Antibody Fv variants against the KH-like domain of Porphyromonas gingivalis GTPase Der

The starting design is an antibody Fv that lies across a helical surface and the neighbouring strand and loops of its target, the KH-like domain of the GTPase Der from Porphyromonas gingivalis. However reasonable they seem, all structures and binding effects described here are computed, not measured.

Target sequence: TRIPTHKLNEVMLPIIEATPPPATKGKYIKIKYVMQLPTAVPSFAFFANLPQWVKEPYKRFLENQIRAHWDFCGTPINIFIREK

Starting design: VH: QVQLQESGPGLVKPSQTLSLTCSFSGFPFPIKALAFGWIRQPSGKGLEWLAHITRNDNKHYNPSLKSRLTISKDTSKNQVSLKITSVTAADTAVYFCAHVRQSQNALVYWGQGTLVTVSS VL: DIQMTQSTSSLSASVGDRVTITCRASQSIDGDLNWYQQKPGKAVKLLIYYTGHLQSGVPSRFSGSGSGTDYTLTISSLQQEDFATYFCQQGEGLPFTFGQGTKLEIK

The predicted pose of the binder on its target:
Amino acid sequence: TRIPTHKLNEVMLPIIEATPPPATKGKYIKIKYVMQLPTAVPSFAFFANLPQWVKEPYKRFLENQIRAHWDFCGTPINIFIREK
Amino acid sequence: QVQLQESGPGLVKPSQTLSLTCSFSGFPFPIKALAFGWIRQPSGKGLEWLAHITRNDNKHYNPSLKSRLTISKDTSKNQVSLKITSVTAADTAVYFCAHVRQSQNALVYWGQGTLVTVSS
Amino acid sequence: DIQMTQSTSSLSASVGDRVTITCRASQSIDGDLNWYQQKPGKAVKLLIYYTGHLQSGVPSRFSGSGSGTDYTLTISSLQQEDFATYFCQQGEGLPFTFGQGTKLEIK
């Protein structure tokens, strides 16, 4: 399944706003946008100001939210946090 | 569908306090989880950000008006309020409230605006 | 404060034209640039967030680009409903600031 970038952000940005990544060293992690990468395995890049501080529990949260809104049953999903 | 509506006094005399309220409906999350702000536009002029209140109730004010502004959020009434003390004719403007998406500091949904005139 | 400058205050164009509106920041804003459309009697509408990302419900004829201090909003084929005033706004630092607006008028 390929999700258009605008649709992906329409769904995911409000979810992230309601449950943001934990602040680290007094700085807020800001996830600016998300897009699906053109790969065979569904892969999602979340572009953030402090990608190294987004930890595995939060990446699991992001994956779970994607699976709750789009059908990827039985398919691995890759979550990447990239600097923007 | 998301809606924001400003409510204000219309006319305020100089030196008085201007009080504004923004009411919300249609958000997919409770407003306590969201950030909101106030912007104004004097007639024929540009937009000026005044204040916003974050999801964690941190308050940020435009330094040019900071001592005169108070923003608050009332989650039980689904409202955000702004007070401006000691108003002058320079405070005559259309006042907007908006939902602030903190990740981009974008003003995602705006109200229609309410005109406030400061006049003797 | 970060000053936002829209060098053109008014711009005339015809339906079908390609229109470009520019916005310059007094210092780098690292892509934290949003675009808005204002029509009389209507709520202001977010068009583009973070340089070039289209807000939900905004037609694909709108696009944004830029980096550092220089940003543009482009309408690829102008429609009747696009005649409005357009504002840029930086979200990099407080106070958030807007350009003075560019009014797009029918030629």
């Amino acid at each position: 399944t390929r999700i258009p970038t605008h649709k992906l952000n329409e769904v995911m940005l409000p979810i992230i706003e309601a449950t943001p990544p934990p602040a680290t060293k007094g700085k807020y992690i800001k996830i600016k946008y998300v897009m699906q990468l053109p790969t065979a395995v569904p892969s999602f890049a979340f572009f953030a100001n402090l990608p190294q501080w987004v930890k595995e529990p939060y990446k699991r949260f992001l994956e779970n939210q994607i699976r709750a809104h789009w059908d990827f049953c039985g398919t691995p999903i890759n979550i990447f946090i990239r600097e923007k | 569908q998301v809606q924001l509506q400003e409510s204000g006094p219309g006319l305020v005399k100089p030196s008085q306090t201007l009080s504004l309220t923004c009411s919300f409906s249609g958000f997919p999350f409770p407003i306590k989880a969201l950030a909101f702000g106030w912007i104004r536009q004097p007639s024929g002029k540009g937009l000026e950000w005044l204040a916003h209140i974050t999801r964690n109730d941190n308050k940020h004010y435009n330094p040019s008006l900071k001592s005169r502004l108070t923003i608050s959020k009332d989650t039980s009434k689904n409202q955000v309020s702004l007070k401006i003390t000691s108003v002058t004719a320079a405070d005559t403007a259309v006042y907007f409230c908006a939902h602030v998406r903190q990740s981009q500091n974008a003003l995602v949904y705006w109200g229609q605006g309410t005109l406030v005139t400061v006049s003797s | 404060d970060i000053q936002m400058t829209q060098s053109t205050s008014s711009l005339s164009a015809s339906v079908g034209d390609r229109v470009t509106i520019t916005c310059r920041a007094s210092q780098s804003i690292d892509g934290d640039l949003n675009w808005y459309q204002q029509k009389p009697g209507k709520a202001v509408k977010l068009l583009i967030y973070y340089t070039g990302h289209l807000q939900s419900g905004v037609p694909s004829r709108f696009s944004g680009s830029g980096s550092g201090t220089d940003y543009t909003l482009t309408i690829s084929s102008l429609q009747q409903e696009d005649f409005a005033t357009y504002f840029c706004q930086q979200g990099e630092g407080l106070p958030f600031t807007f350009g003075q607006g560019t009014k797009l008028e029918i030629k």

Residues are numbered sequentially along each chain, not by an antibody scheme. On the helical surface, heavy-chain F29 rests on target P14, I15 and A18. Target E17 touches heavy-chain L34 and hydrogen bonds with heavy-chain H99, while heavy-chain R55 bonds to the backbone of target E17 and A18 and leans on P20. Heavy-chain R101 and light-chain Y49 meet target L13, and light-chain S56 hydrogen bonds to target E10.

Beside the helix, heavy-chain Q102, S103 and Q104 in CDR-H3 form hydrogen bonds along target K30 to K32. Light-chain D32 makes a salt bridge with target K32, light-chain Y50 lies against target K32, Y33 and K84, and light-chain H53 also touches Y33. This design is the initial reference, and any mutant that improves on the reference takes its place.

Heavy-chain A33V is predicted to boost binding. The alanine in CDR-H1 only grazes target E17 and A18, whereas valine settles against A18. Its extra methyl groups probably close a small gap over this nonpolar spot on the helix. The mutation is carried forward.

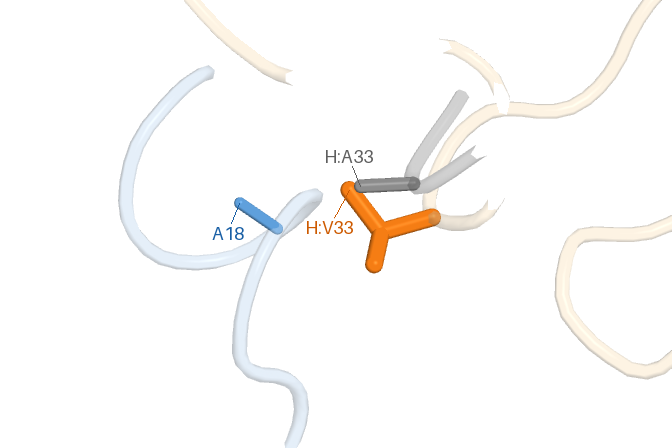
Heavy-chain A33V beside target A18, with the old side chain in gray, the new one in orange and the target in blue. The close-ups each come from a single predicted structure, whose polar contacts are dashed; the text follows the consensus of the predictions, so the two can differ.

Heavy-chain L34K + light-chain Y50R sharply decreases predicted affinity. In the reference, the leucine touches target E17 and the tyrosine covers target K32, Y33 and K84. The mutant cannot be placed reliably, so its contacts are unknown. An arginine between target lysines may be repelled, but its effect cannot be separated from the loss of the leucine.

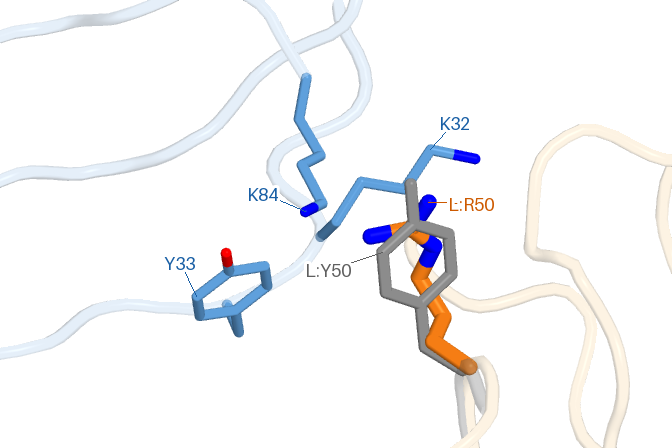
Light-chain Y50R, superimposed on the reference pose, with target K32, Y33 and K84.

With heavy-chain S103W, predicted affinity falls steeply. The serine hydrogen bonds to the backbone of target I31 and, through its own backbone, to K32. No dependable pose emerges for the tryptophan mutant. Such bonds require CDR-H3 to approach closely, which probably leaves no room for an indole ring.

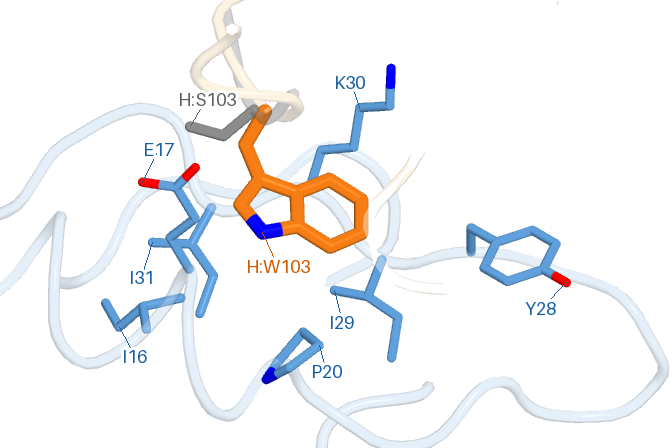
Heavy-chain S103W, overlaid on the reference pose, among target residues including E17, P20, Y28, K30 and I31.

Heavy-chain H99N + R101V is predicted to diminish binding greatly. These CDR-H3 mutations remove the histidine that bonds to target E17 and the arginine that rests on target L13, and the resulting orientation is uncertain. Both replacements are shorter and may fail to reach the helix, although neither is tested alone.

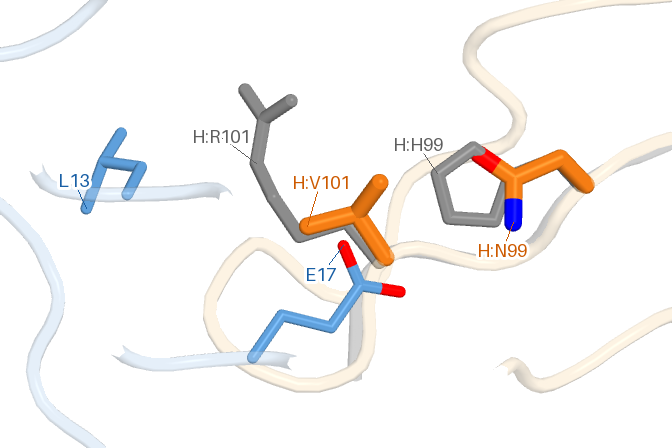
Heavy-chain H99N + R101V, laid onto the reference pose, with target L13 and E17.

Heavy-chain R55K + R101N also brings a large decrease in predicted affinity. The reference uses R55 to hold the backbone of target E17 and A18, and R101 to cover target L13; the mutant yields no trustworthy arrangement. Lysine keeps the charge but lacks the flat guanidinium group that can span neighbouring carbonyls, while asparagine gives up both length and charge. Either change could be responsible.

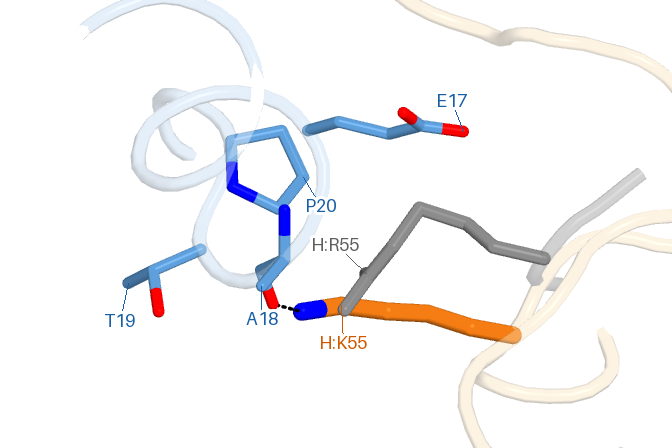
Heavy-chain R55K with target E17, A18, T19 and P20.

Predicted affinity decreases with heavy-chain V33F. Phenylalanine lies against target A18 just as valine does, so the contacts alone do not explain the difference. Since valine outperforms both alanine and phenylalanine, the site appears to suit a nonpolar side chain of intermediate size. Valine stays.

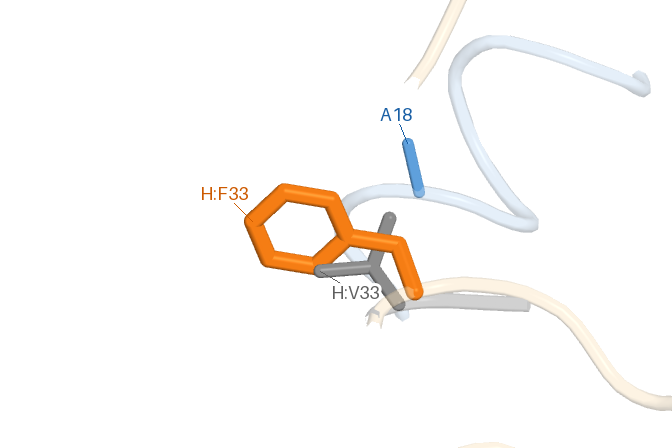
Heavy-chain V33F next to target A18.

Heavy-chain F29Y + L34M is predicted to diminish binding severely. The original CDR-H1 residues together cover target P14, I15, E17 and A18, but where their replacements sit is unresolved. A hydroxyl may be costly to bury on the nonpolar patch, or flexible methionine may fit less snugly than leucine.

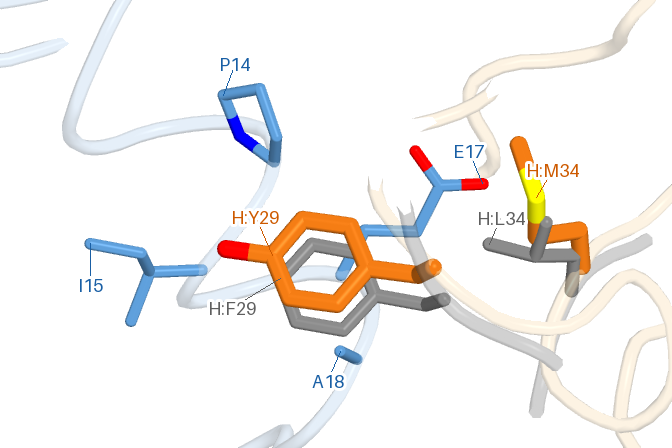
Heavy-chain F29Y + L34M with target P14, I15, E17 and A18.

For heavy-chain N56D + light-chain D32E, predicted affinity increases. Heavy-chain position 56 only brushes target Y28 before and after, and the light-chain glutamate preserves the salt bridge to target K32. Elsewhere, heavy-chain R101 gains a salt bridge to target E17. The longer acid may reach its lysine more comfortably, and the added negative charge may suit this lysine-rich region, but their shares are unknown. Both mutations enter the reference.

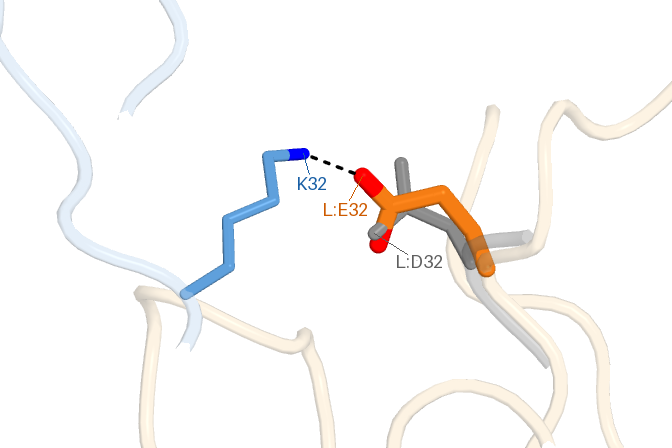
Light-chain D32E with target K32.

Light-chain Y50W causes a steep drop in predicted affinity. Tryptophan meets the same target residues as tyrosine, K32, Y33 and K84, and heavy-chain R55 even picks up a hydrogen bond to the backbone of target E17. The contacts therefore offer no clear explanation. Possibly the larger ring fits this CDR-L2 site poorly, or the tyrosine hydroxyl matters.

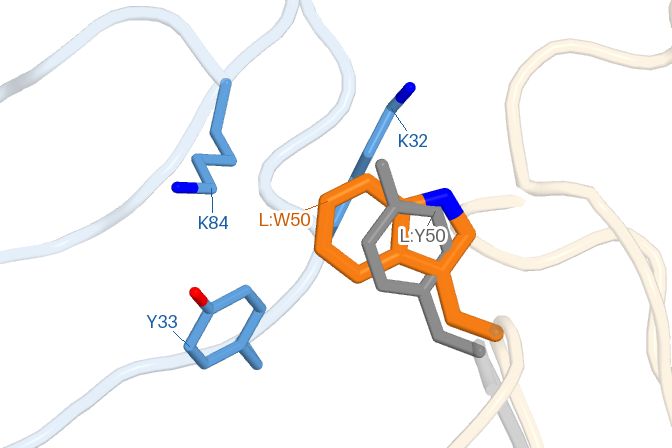
Light-chain Y50W with target K32, Y33 and K84.

Light-chain Y49H + Y50V is likewise predicted to diminish binding greatly. Histidine at framework position 49 only skims target L13, K32 and Y33, and valine scarcely reaches Y33 and K84. The smaller side chains seem to give up the broad packing of the paired tyrosines, and a new contact between heavy-chain S103 and target K30 does not compensate.

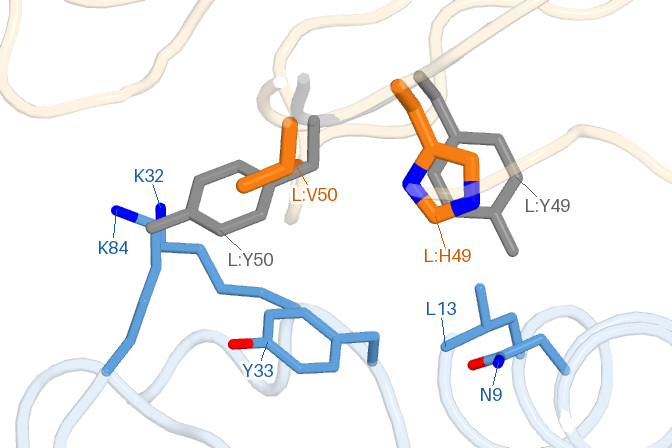
Light-chain Y49H + Y50V with target N9, L13, K32, Y33 and K84.

Heavy-chain N58K leaves predicted affinity essentially unchanged. The CDR-H2 asparagine has no persistent target contact, whereas the lysine hydrogen bonds to target Y28, as heavy-chain D56 now does too. Bonds at the rim of an interface may do little more than replace bonds to water. The mutation is not retained.

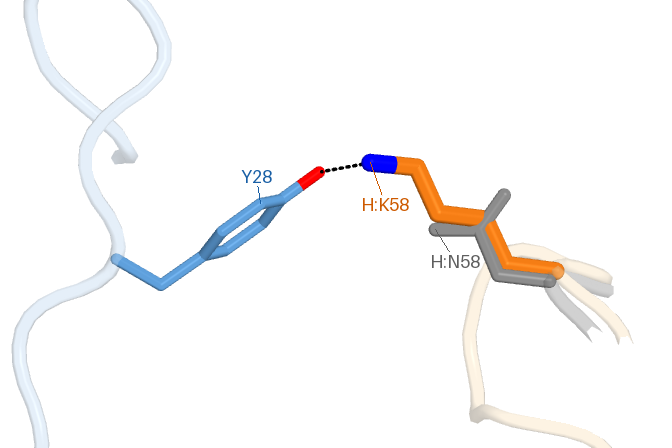
Heavy-chain N58K with target Y28.

A large decrease in predicted affinity follows light-chain Y49I + H53N. Asparagine maintains the histidine's contact with target Y33, but isoleucine makes only glancing contact with target L13 and K32. Heavy-chain Q102 loses its backbone hydrogen bond to target K30, although heavy-chain R55 gains one to the backbone of target E17. Looser packing over L13 is a plausible contributor.

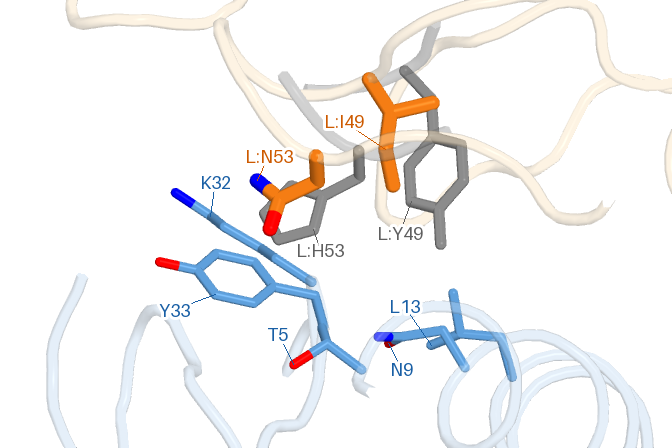
Light-chain Y49I + H53N with target T5, N9, L13, K32 and Y33.

Heavy-chain S103G + light-chain L54P is predicted to boost binding. Glycine gives up the serine's hydrogen bond to the backbone of target I31, but heavy-chain Q104 now bonds there, and heavy-chain R101 closes against target E17. In CDR-L2, proline sits on target H6, which leucine hardly reaches. Glycine may let CDR-H3 settle, and proline may steady its loop while adding contact; neither can be credited alone. Both are carried forward.

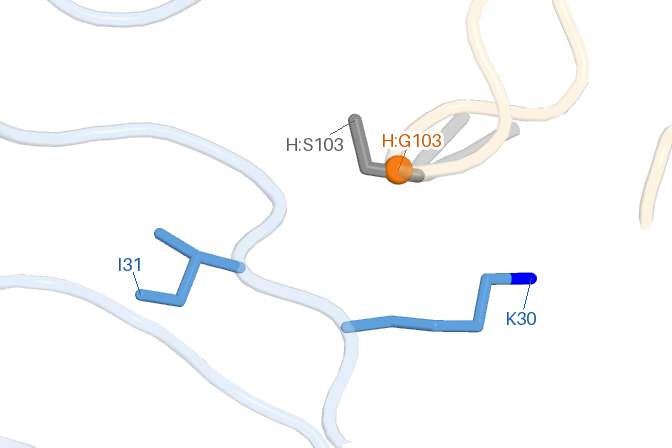
Heavy-chain S103G with target K30 and I31.

Light-chain Y49W + P54G decreases predicted affinity. Tryptophan keeps the contact with target L13 and extends to N9 and Y33, but glycine loses target H6, and heavy-chain R101 loses both its packing and its salt bridge with target E17. These losses appear to outweigh any benefit from the wider aromatic surface.

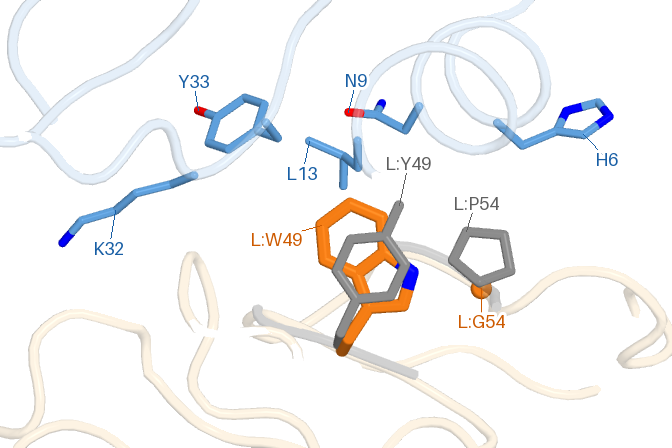
Light-chain Y49W + P54G with target H6, N9, L13, K32 and Y33.

With heavy-chain R101Y + Q104W, predicted affinity decreases sharply. In the reference, the arginine pairs with target E17 and the glutamine bonds to the backbone of target I31 and K32. The mutant has no reliably modelled position. Tyrosine cannot supply the salt bridge, and tryptophan may crowd the target backbone, so either could contribute.

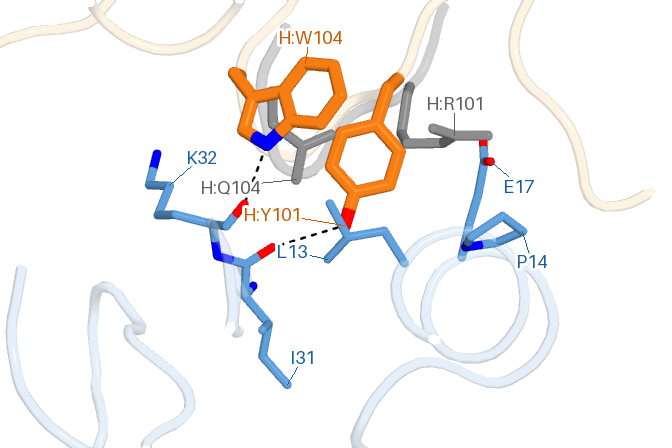
Heavy-chain R101Y + Q104W with target L13, P14, E17, I31 and K32.

The best design overall combines heavy-chain A33V + N56D + S103G with light-chain D32E + L54P. It is predicted to bind far better than the starting design, and its interface is modelled with confidence.

Final design: VH: QVQLQESGPGLVKPSQTLSLTCSFSGFPFPIKVLAFGWIRQPSGKGLEWLAHITRDDNKHYNPSLKSRLTISKDTSKNQVSLKITSVTAADTAVYFCAHVRQGQNALVYWGQGTLVTVSS VL: DIQMTQSTSSLSASVGDRVTITCRASQSIDGELNWYQQKPGKAVKLLIYYTGHPQSGVPSRFSGSGSGTDYTLTISSLQQEDFATYFCQQGEGLPFTFGQGTKLEIK

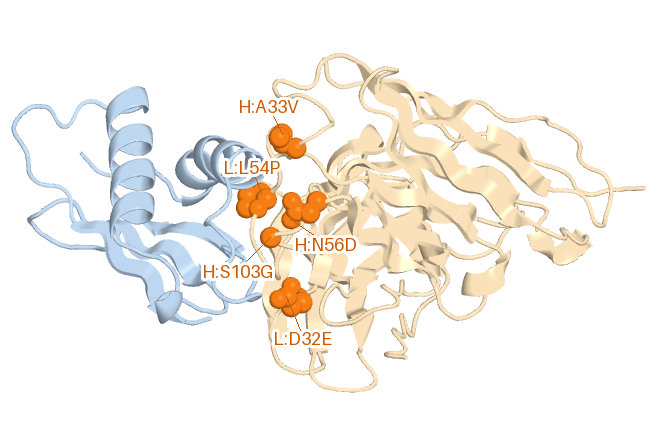
The final complex, with the target in pale blue, the binder in pale orange and the side chains that differ from the start as orange spheres.

Against this target, the predictions favor closely fitted packing on the helical surface: heavy-chain F29 and a medium-sized V33 over the target's P14 and A18 patch, light-chain Y49 on target L13, and light-chain P54 on target H6. Around target E17 they favor heavy-chain L34 for packing, H99 for hydrogen bonding, R101 for charge pairing and R55 for holding the backbone. Along target K30 to Y33, the preferred arrangement has a very small residue at heavy-chain 103, hydrogen bonds from heavy-chain Q102 and Q104, an acid at light-chain 32 and tyrosine at light-chain 50. Many of these preferences rest on paired mutations and are correspondingly less certain.

Single mutations argue most directly against phenylalanine at heavy-chain 33 and tryptophan at heavy-chain 103 or light-chain 50. The paired results also discourage shrinking the light-chain tyrosines or replacing the residues around target E17, even conservatively. Extra hydrogen bonds to target Y28 bring no clear predicted gain, so the predictions favor modest adjustments of fit that preserve the central polar contacts.